# Edits to an antibody Fv against a DUF3553 domain-containing protein

The antibody covers a lysine-rich surface of the DUF3553 domain-containing protein from Desulfobulbales, formed by loops, strands and short helical segments. All structures and binding outcomes here come from computation, not measurement.

Target sequence: MTSLLHAGENVRHNKKADWGIGKIVTVEKGGTIRVIFEGNKNVSIAKGSKYLTRIPTVSEKEGPKK

Starting design: VH: EVQLLESGPELVRLGASVKVSCKASGYTFTDSAMYWVKQSHGKSLEWIGYIFPINRRTSYNQKFKGKATLTVDKSSSTAFMHLNSLTSEDSAVYYCAREILLDNIYDSLYYWGQGTSVTVSS VL: DIVMTQAAPSVPVTPGESVSISCRSSKSLLDNTGKNFLYWFLQRPGQSPQLLIYRASKRASGVPDRFSGSGSGTAFTLRISKVEAEDVGVYYCMQDFEDPDTFGGGTKLDVK

Predicted structure:
């Protein structure tokens, strides 16, 4: 399962569950990923592919519906 | 105090399977990734993989894909590593290690269990 | 995979002397925010590894200030000033910049 992350995708942080859902702004050279999480939390995440997990798009939502 | 307590030594037959456990205490289990590392006698350390307990996402060293399977039980704060189809090459000490991403989100700390010796008898 | 190389398999030292242990990576460990994802561990005889240094130069809690890390990119050094008998063991560098995480081959500090 190839898991390349792209700008515009929705993600959660694997260790910061209280940050909610973020949207990727940029994927930088060297693996840093800039994300805006709920509440206008704008963060740059080193080793972003390790700490961020993609949330499927609208057709496969995993959101708080549970 | 943070503790990682691994299961005791295992003596197993060629071709069998073994499941090593790593019980965590002193922290919120779902806040940290759990790593597994192999150390063969007289050799360096080899990363096997990690698992994030919060969502069970794994990453494996390609060398260990098909050999090792990492799982967690959140209710008991325990991580497991399953090794299948054991050969003499699998005889080693296996460590679990907790990876803590600090609040600055850049710095990680690593805390190791005591190790589990696995000996595969011919 | 990033190859981590510790050229010296062992270094003899007399208590009270200083020593440096080198580590090189096959790829830069420096990200575009200026951070090096390089770690040093000590494995004392019969024990599990213990974290000494993270982010190339920061000491973990409880690690004496006689241990210091330096370097950037592909070349890193662990310095131990005023070596004590308890410093005996094998020192490993490690990177977690990209999967798979990889370790150097280790450098044994042989305290005389």
């Amino acid at each position: 399962m190839t898991s390349l992350l792209h700008a515009g995708e929705n993600v959660r942080h694997n260790k910061k569950a209280d940050w909610g859902i973020g949207k990727i702004v940029t994927v930088e050279k060297g693996g840093t990923i800039r994300v805006i999480f709920e509440g206008n939390k704008n963060v740059s995440i080193a080793k972003g592919s390790k700490y961020l997990t993609r949330i499927p798009t609208v057709s496969e939502k995993e959101g708080p519906k549970k | 105090e943070v503790q990682l307590l691994e299961s005791g030594p295992e003596l197993v037959r060629l071709g069998a399977s073994v499941k090593v456990s790593c019980k965590a205490s002193g922290y919120t289990f779902t806040d940290s990734a759990m790593y597994w590392v192999k150390q063969s006698h007289g050799k360096s350390l080899e990363w096997i993989g990690y698992i994030f307990p919060i969502n069970r996402r794994t990453s494996y060293n390609q060398k260990f894909k098909g050999k090792a399977t990492l799982t967690v039980d959140k209710s008991s704060s325990t991580a497991f590593m399953h090794l299948n189809s054991l050969t003499s090459e699998d005889s080693a000490v296996y460590y679990c290690a907790r990876e803590i991403l600090l609040d600055n989100i850049y710095d990680s700390l690593y805390y190791w269990g005591q190790g589990t010796s696995v000996t595969v008898s011919s | 995979d990033i190859v981590m190389t510790q050229a010296a398999p062992s270094v003899p030292v007399t208590p009270g002397e200083s020593v440096s242990i080198s580590c090189r990576s096959s790829k830069s460990l420096l990200d575009n925010t200026g951070k090096n994802f390089l770690y040093w561990f000590l494995q004392r005889p019969g024990q599990s590894p213990q974290l000494l240094i993270y982010r190339a130069s920061k000491r973990a809690s409880g690690v004496p200030d006689r241990f210091s890390g330096s370097g950037s990119g592909t070349a890193f050094t662990l310095r131990i000033s005023k070596v004590e008998a308890e410093d005996v063991g094998v020192y490993y560098c490690m990177q977690d910049f990209e999967d798979p995480d990889t370790f150097g081959g280790g450098t044994k500090l042989d305290v005389k």

Numbering is sequential along each chain and follows no antibody scheme. Antibody residues are labelled heavy or light; unlabelled residues belong to the target.

## Heavy CDR-H2, CDR-H3 and their neighbours

Variant 1, with heavy N55->R, heavy L101->I and light D31->N, is a poorer predicted binder than the starting design. Heavy N55 in CDR-H2 originally hydrogen-bonds to N14 and T53, heavy L101 in CDR-H3 rests against K15 and Y51, and light D31 in CDR-L1 only grazes the target. The variant cannot be placed reliably, so its contacts are unknown.

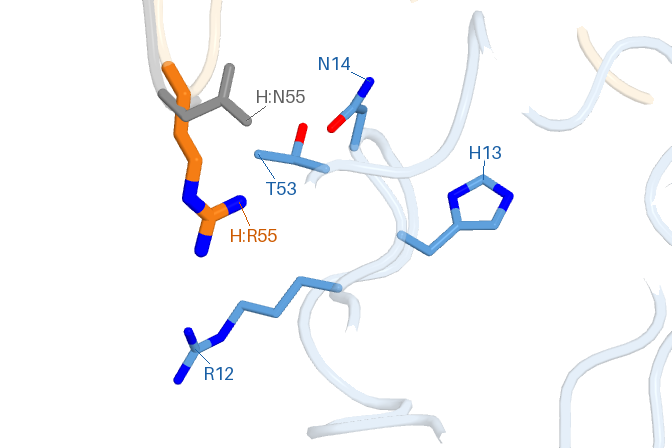
Heavy N55->R near target R12, H13, N14 and T53, with the old side chain gray, the new one orange and the target's residues blue. Dashes in these pictures mark polar contacts in a single prediction; only those that persist from model to model count as bonds in the text.

Variant 2 makes the single edit heavy L101->G and is a better predicted binder than the start. Glycine gives up the leucine's packing against K15 and Y51, but heavy D107 now forms a salt bridge with K15 and a hydrogen bond with Y51, and heavy I54 reaches A17. Heavy R57 loses its bond to the K50 backbone, and light F97 leaves G30. A smaller, more flexible residue may let CDR-H3 settle more favorably. The edit is carried forward.

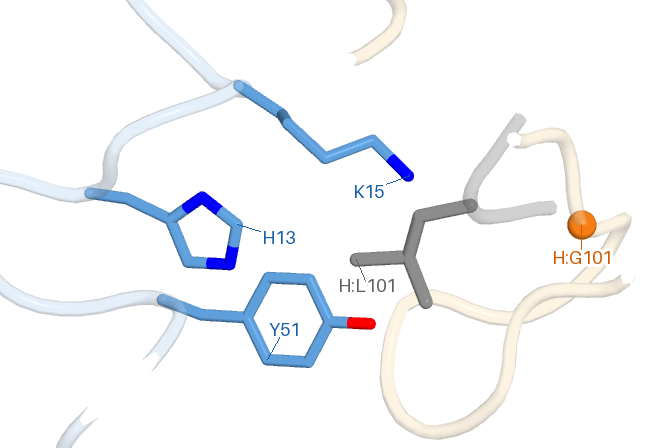
Heavy L101->G beside target H13, K15 and Y51.

Heavy Y50->R, heavy R57->S and heavy I105->T make variant 3 a poorer predicted binder than the best design so far. Before the edits, heavy Y50 lies against K50, heavy I105 against A46, and heavy R57 hydrogen-bonds to T53 and the backbone of S49 and L52. No dependable pose emerges, although an arginine beside K50 could plausibly repel it.

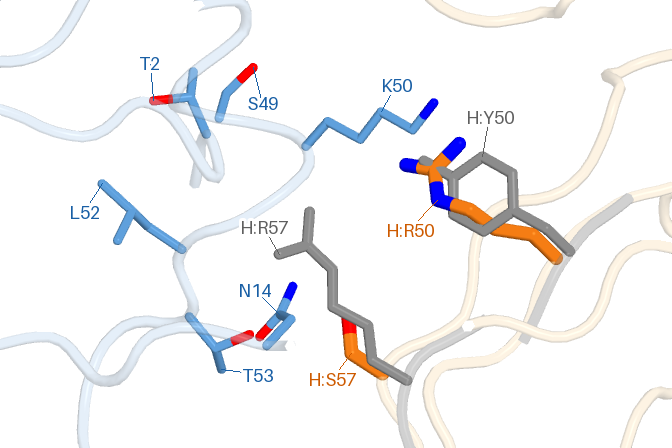
Heavy R57->S and heavy Y50->R near target S49, K50, L52 and T53.

Variant 4 pairs heavy Y35->D with heavy R57->L and is a much poorer predicted binder. Heavy Y35 in CDR-H1 had hydrogen-bonded to K50. The new arrangement is uncertain, but aspartate has a shorter reach, and a leucine side chain cannot supply the arginine's hydrogen bonds.

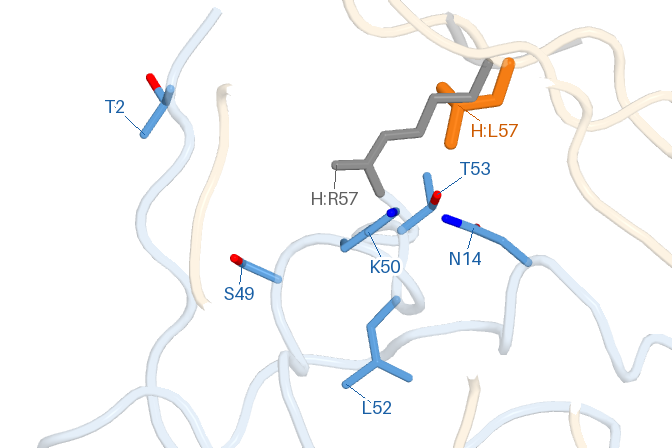
Heavy R57->L near target S49, K50, L52 and T53.

## CDR-H3 and the light-chain loops

With heavy D103->E, heavy I105->S and light N32->D, variant 5 is a better predicted binder. In CDR-L1, light N32 had hydrogen-bonded to E28 and T32. The aspartate lies against G30 and bonds to T32 and the backbone of G30 and T32, a setting that may suit a carboxylate's ability to accept hydrogen bonds. Heavy S105 trades packing at A46 for a bond to the S44 backbone, while heavy position 103 makes no lasting contact with either side chain. Heavy D107 loses its links to K15 and Y51, and heavy E99 its salt bridge to K50. All three edits are kept, though none can be credited alone.

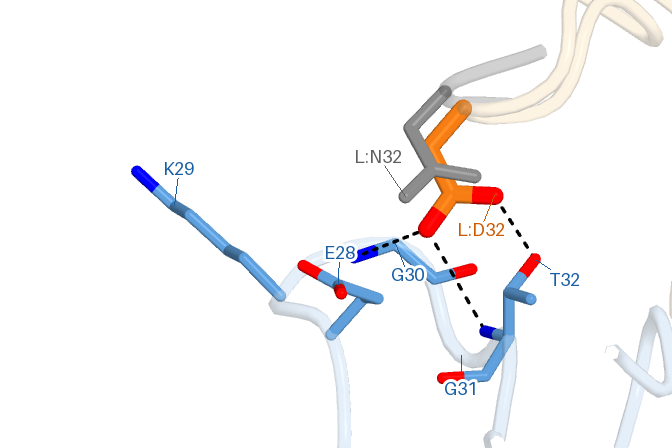
Light N32->D beside target E28 through T32.

Variant 6 combines heavy R57->T, heavy E99->D and light F97->Y, giving a much poorer predicted binder. Heavy E99 had formed a salt bridge with K15 and both bonded to and packed against Y51, whereas light F97 in CDR-L3 only brushed K47. The shorter heavy-chain side chains may miss their partners, but the pose is too uncertain to tell.

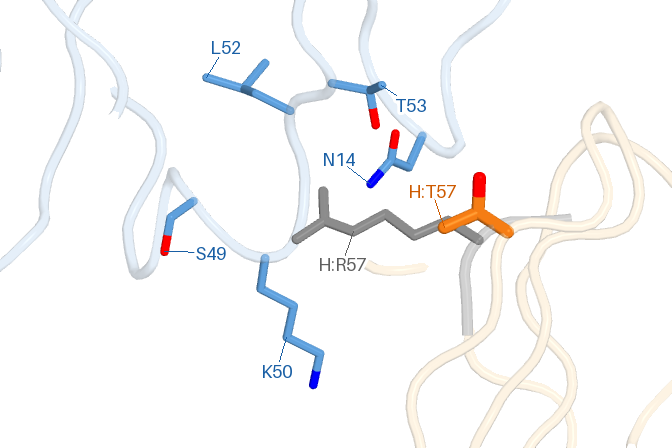
Heavy R57->T near target S49, K50, L52 and T53, with the variant laid onto the earlier design's pose.

Heavy I100->V alone, in variant 7, leaves predicted binding about the same. Either side chain at this CDR-H3 position only skims K15, and heavy E99 ceases to pack against Y51. The edit is not adopted.

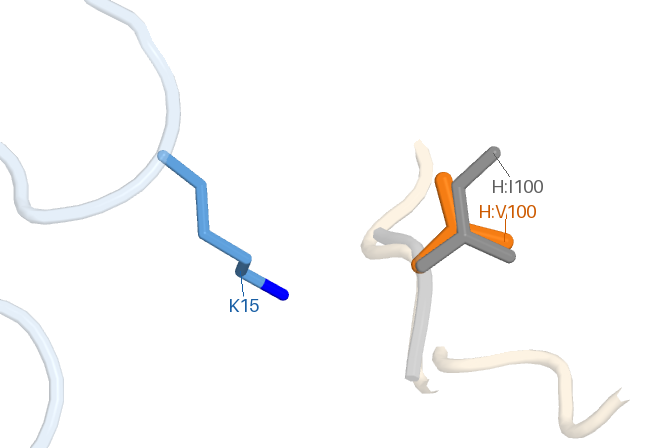
Heavy I100->V beside target K15.

Variant 8 joins heavy I100->V to heavy L102->D and is a much better predicted binder. Since the valine alone changes little, the comparison points to the aspartate, yet neither residue at heavy position 102 holds a contact with the target. Instead, heavy E103 gains packing against W19 and a salt bridge to K41, and heavy I54 meets K15, while heavy S105 releases S44. Replacing a hydrophobic side chain with an acid may reposition the loop and complement the target's positive charge. Both edits are carried forward.

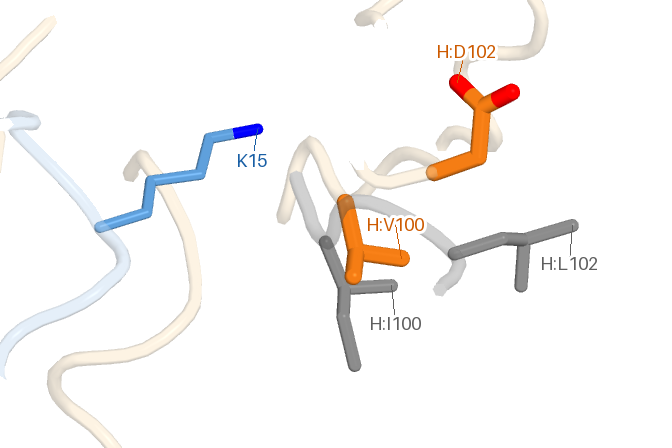
Heavy I100->V and heavy L102->D with target K15.

Heavy E99->Y and light F37->E make variant 9 a much poorer predicted binder. Its placement is unresolved. Tyrosine cannot preserve the glutamate's salt bridge to K15, and the CDR-L1 edit removes the aromatic ring lying against K47; either could contribute.

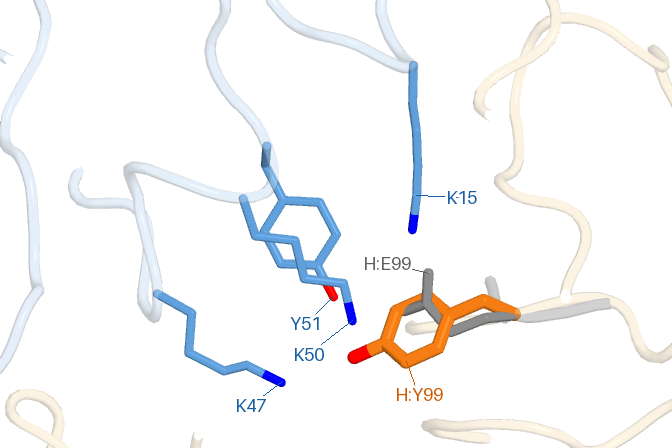
Heavy E99->Y among target K15, K47, K50 and Y51, with the variant laid onto the earlier design's pose.

Variant 10, carrying heavy Y50->S and light F37->L, is a far poorer predicted binder. Serine loses the packing against K50, and leucine leaves K47 and only grazes A46. New polar contacts from heavy S105 and heavy D107 apparently do not compensate, suggesting that broad rings suit the long hydrocarbon stems of these lysines.

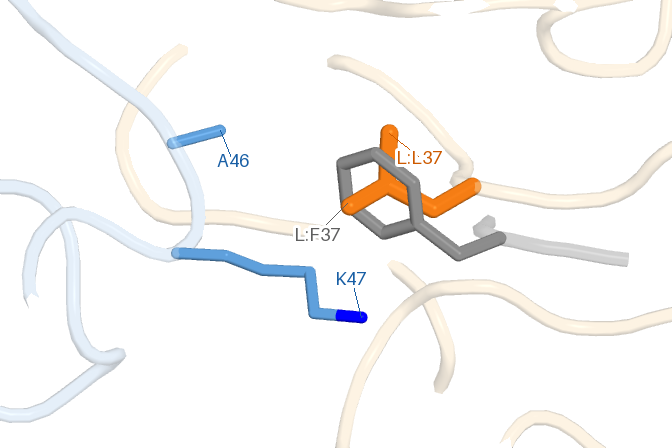
Light F37->L beside target A46 and K47.

In variant 11, heavy N104->L yields a poorer predicted binder. This CDR-H3 asparagine had hydrogen-bonded to the S44 backbone, with its own backbone bonded to that of A46. Leucine keeps neither contact, and the salt bridge from heavy E103 to K41 also disappears. Although heavy S108 and light T33 gain contacts, the result suggests that the amide helps hold the loop against the target's strand.

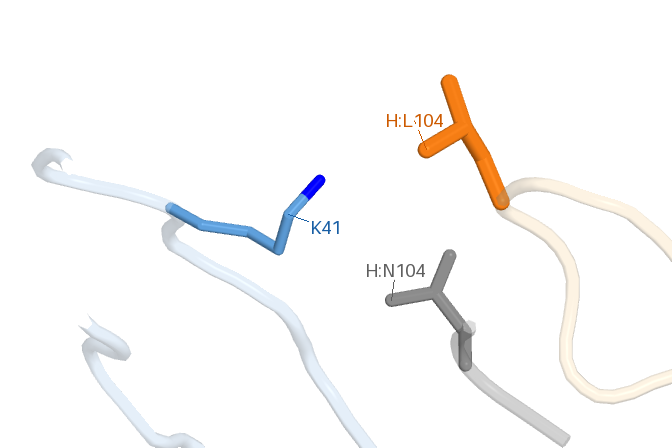
Heavy N104->L with target K41, with the old binder laid onto the new pose.

Variant 12 introduces heavy E103->D, heavy S105->T and light D32->N and is a much poorer predicted binder. The shorter acid loses W19 and K41, threonine loses the serine's packing against Y51, and light N32 merely brushes the region around G30. Heavy N104 also loses its bonds. Chemically conservative edits can thus disrupt both chains' contacts, though their separate effects are unknown.

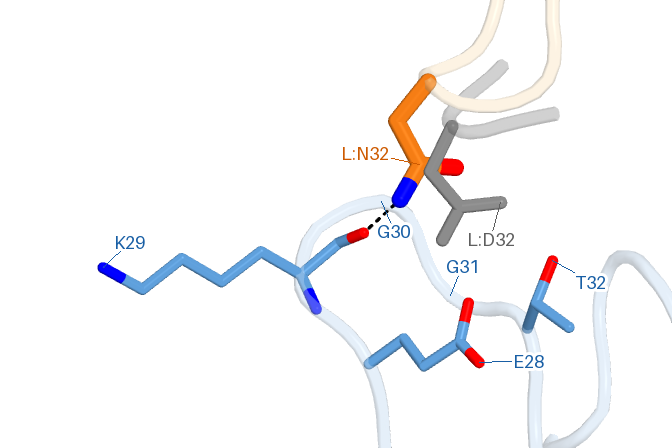
Light D32->N beside target E28 through T32.

## CDR-H2 and the adjoining CDR-H3 surface

With heavy I54->V, variant 13 is a comparable predicted binder to the best design so far. Valine still lies against N14 and K15 but no longer reaches A17. Hydrogen bonds from heavy N55 to T53 and from the light D96 backbone to K47 also lapse, at little apparent cost. Isoleucine stays.

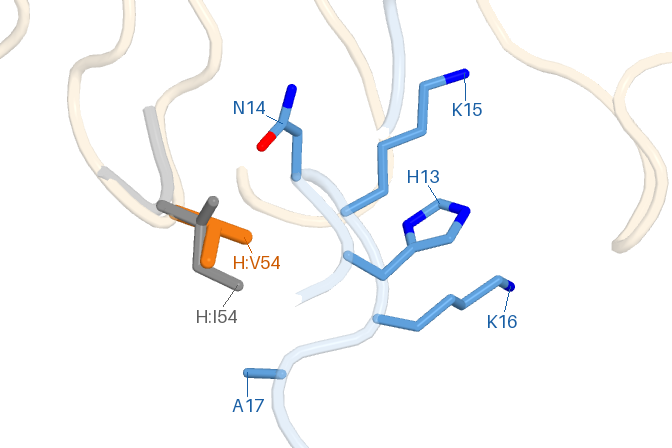
Heavy I54->V near target N14, K15 and A17.

Heavy R57->Y, heavy G101->S and heavy E103->G together make variant 14 a much poorer predicted binder. Tyrosine makes only glancing contact where arginine bonded to S49, L52 and T53, and glycine has no side chain to offer W19 or K41. Heavy S101, like the glycine before it, hardly meets K15. The loss of the long, charged side chains is a plausible explanation.

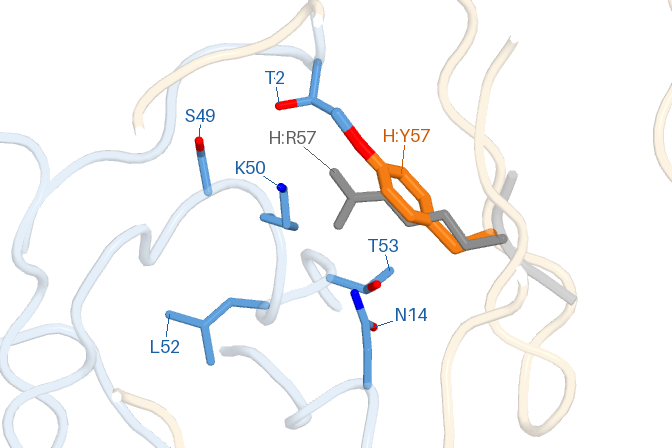
Heavy R57->Y near target N14, S49, K50, L52 and T53.

Variant 15, with heavy Y50->W and heavy G101->A, is a far poorer predicted binder. Tryptophan preserves packing against K50 and alanine adds packing against Y51, while heavy I54 leaves K15 and light D96 loses its backbone bond to K47. These modest changes do not explain so large a decline.

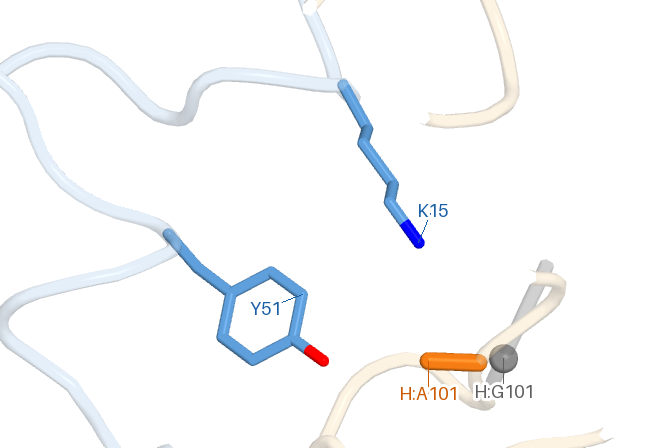
Heavy G101->A beside target K15 and Y51.

## CDR-L1 and the surrounding loops

Variant 16 pairs heavy E103->V with light D32->L, producing a much poorer predicted binder. Valine rests against K16 and W19 and bonds to H13 through its backbone, but cannot form the K41 salt bridge. Leucine loses the aspartate's bonds to G30 and T32. Hydrophobic side chains appear to be inadequate substitutes for this pair of acids.

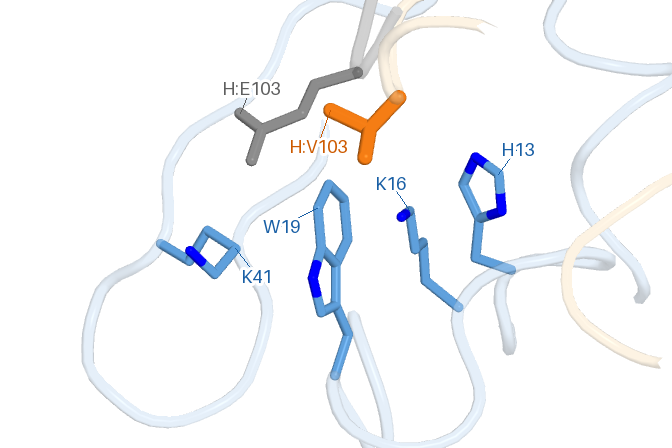
Heavy E103->V among target H13, K16, W19 and K41.

Light F37->Y and light F97->V leave variant 17 neither a better nor a poorer predicted binder. Tyrosine keeps a ring against K47, and valine replaces a side chain that was already peripheral, which may explain the tolerance. Light D96 gains a salt bridge to K50, while heavy E99 loses packing against Y51. Neither edit is retained.

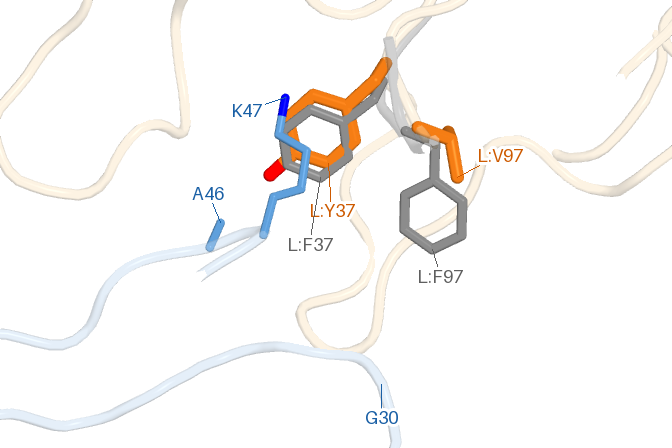
Light F37->Y and light F97->V near target G30, A46 and K47.

Variant 18 carries heavy R57->K, light D32->G and light F37->V and is a much poorer predicted binder. Lysine keeps the bond to the S49 backbone but loses L52 and T53, perhaps because it lacks arginine's spread of hydrogen-bond donors. Glycine only grazes T32, valine loses K47, and heavy N104 releases S44 and A46. New contacts from heavy S108 and light D99 apparently fall short of offsetting this.

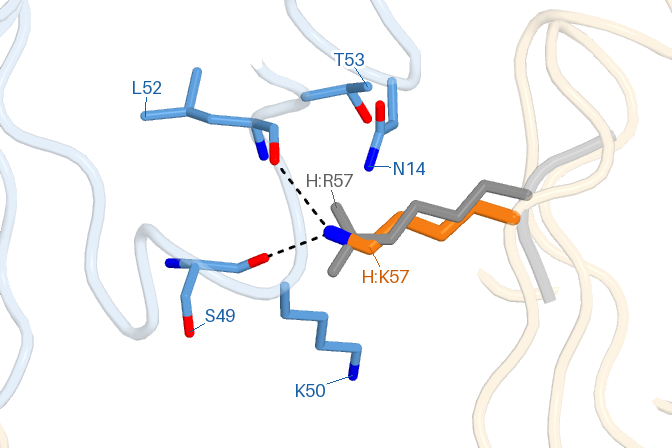
Heavy R57->K near target S49, K50, L52 and T53.

## The whole interface

The best design overall is variant 8, a much better predicted binder than the start, with a confidently modelled interface. It carries heavy I100->V, heavy L101->G, heavy L102->D, heavy D103->E, heavy I105->S and light N32->D.

Final design: VH: EVQLLESGPELVRLGASVKVSCKASGYTFTDSAMYWVKQSHGKSLEWIGYIFPINRRTSYNQKFKGKATLTVDKSSSTAFMHLNSLTSEDSAVYYCAREVGDENSYDSLYYWGQGTSVTVSS VL: DIVMTQAAPSVPVTPGESVSISCRSSKSLLDDTGKNFLYWFLQRPGQSPQLLIYRASKRASGVPDRFSGSGSGTAFTLRISKVEAEDVGVYYCMQDFEDPDTFGGGTKLDVK

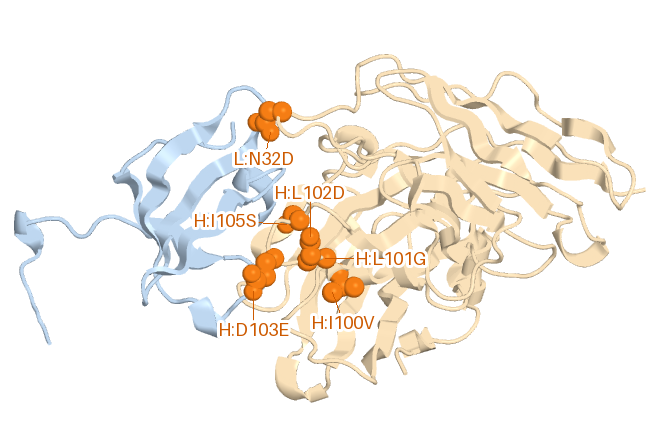
The final complex, with the target pale blue, the binder pale orange and side chains that differ from the start as orange spheres.

The predictions favor a binder that meets the target's lysines with both acids and aromatic rings. Heavy E99, heavy E103 and light D96 pair with K15, K41 and K47, respectively, while heavy Y50, heavy F52 and light F37 provide packing. They also favor polar side chains that bond to the target's backbone: arginine at heavy 57, asparagine at heavy 104 and aspartate at light 32. The most direct evidence supports heavy N104, along with heavy G101 and heavy D102, which seem to act indirectly on CDR-H3. The other preferences rest on combined edits or on contacts alone.

Valine is tolerated at heavy 54, heavy 100 and light 97, as is tyrosine at light 37. The predictions disfavor designs that shorten or neutralize the contacting acids, replace the backbone-binding side chains or heavy Y50, remove the ring at light 37, or add bulk at heavy 101.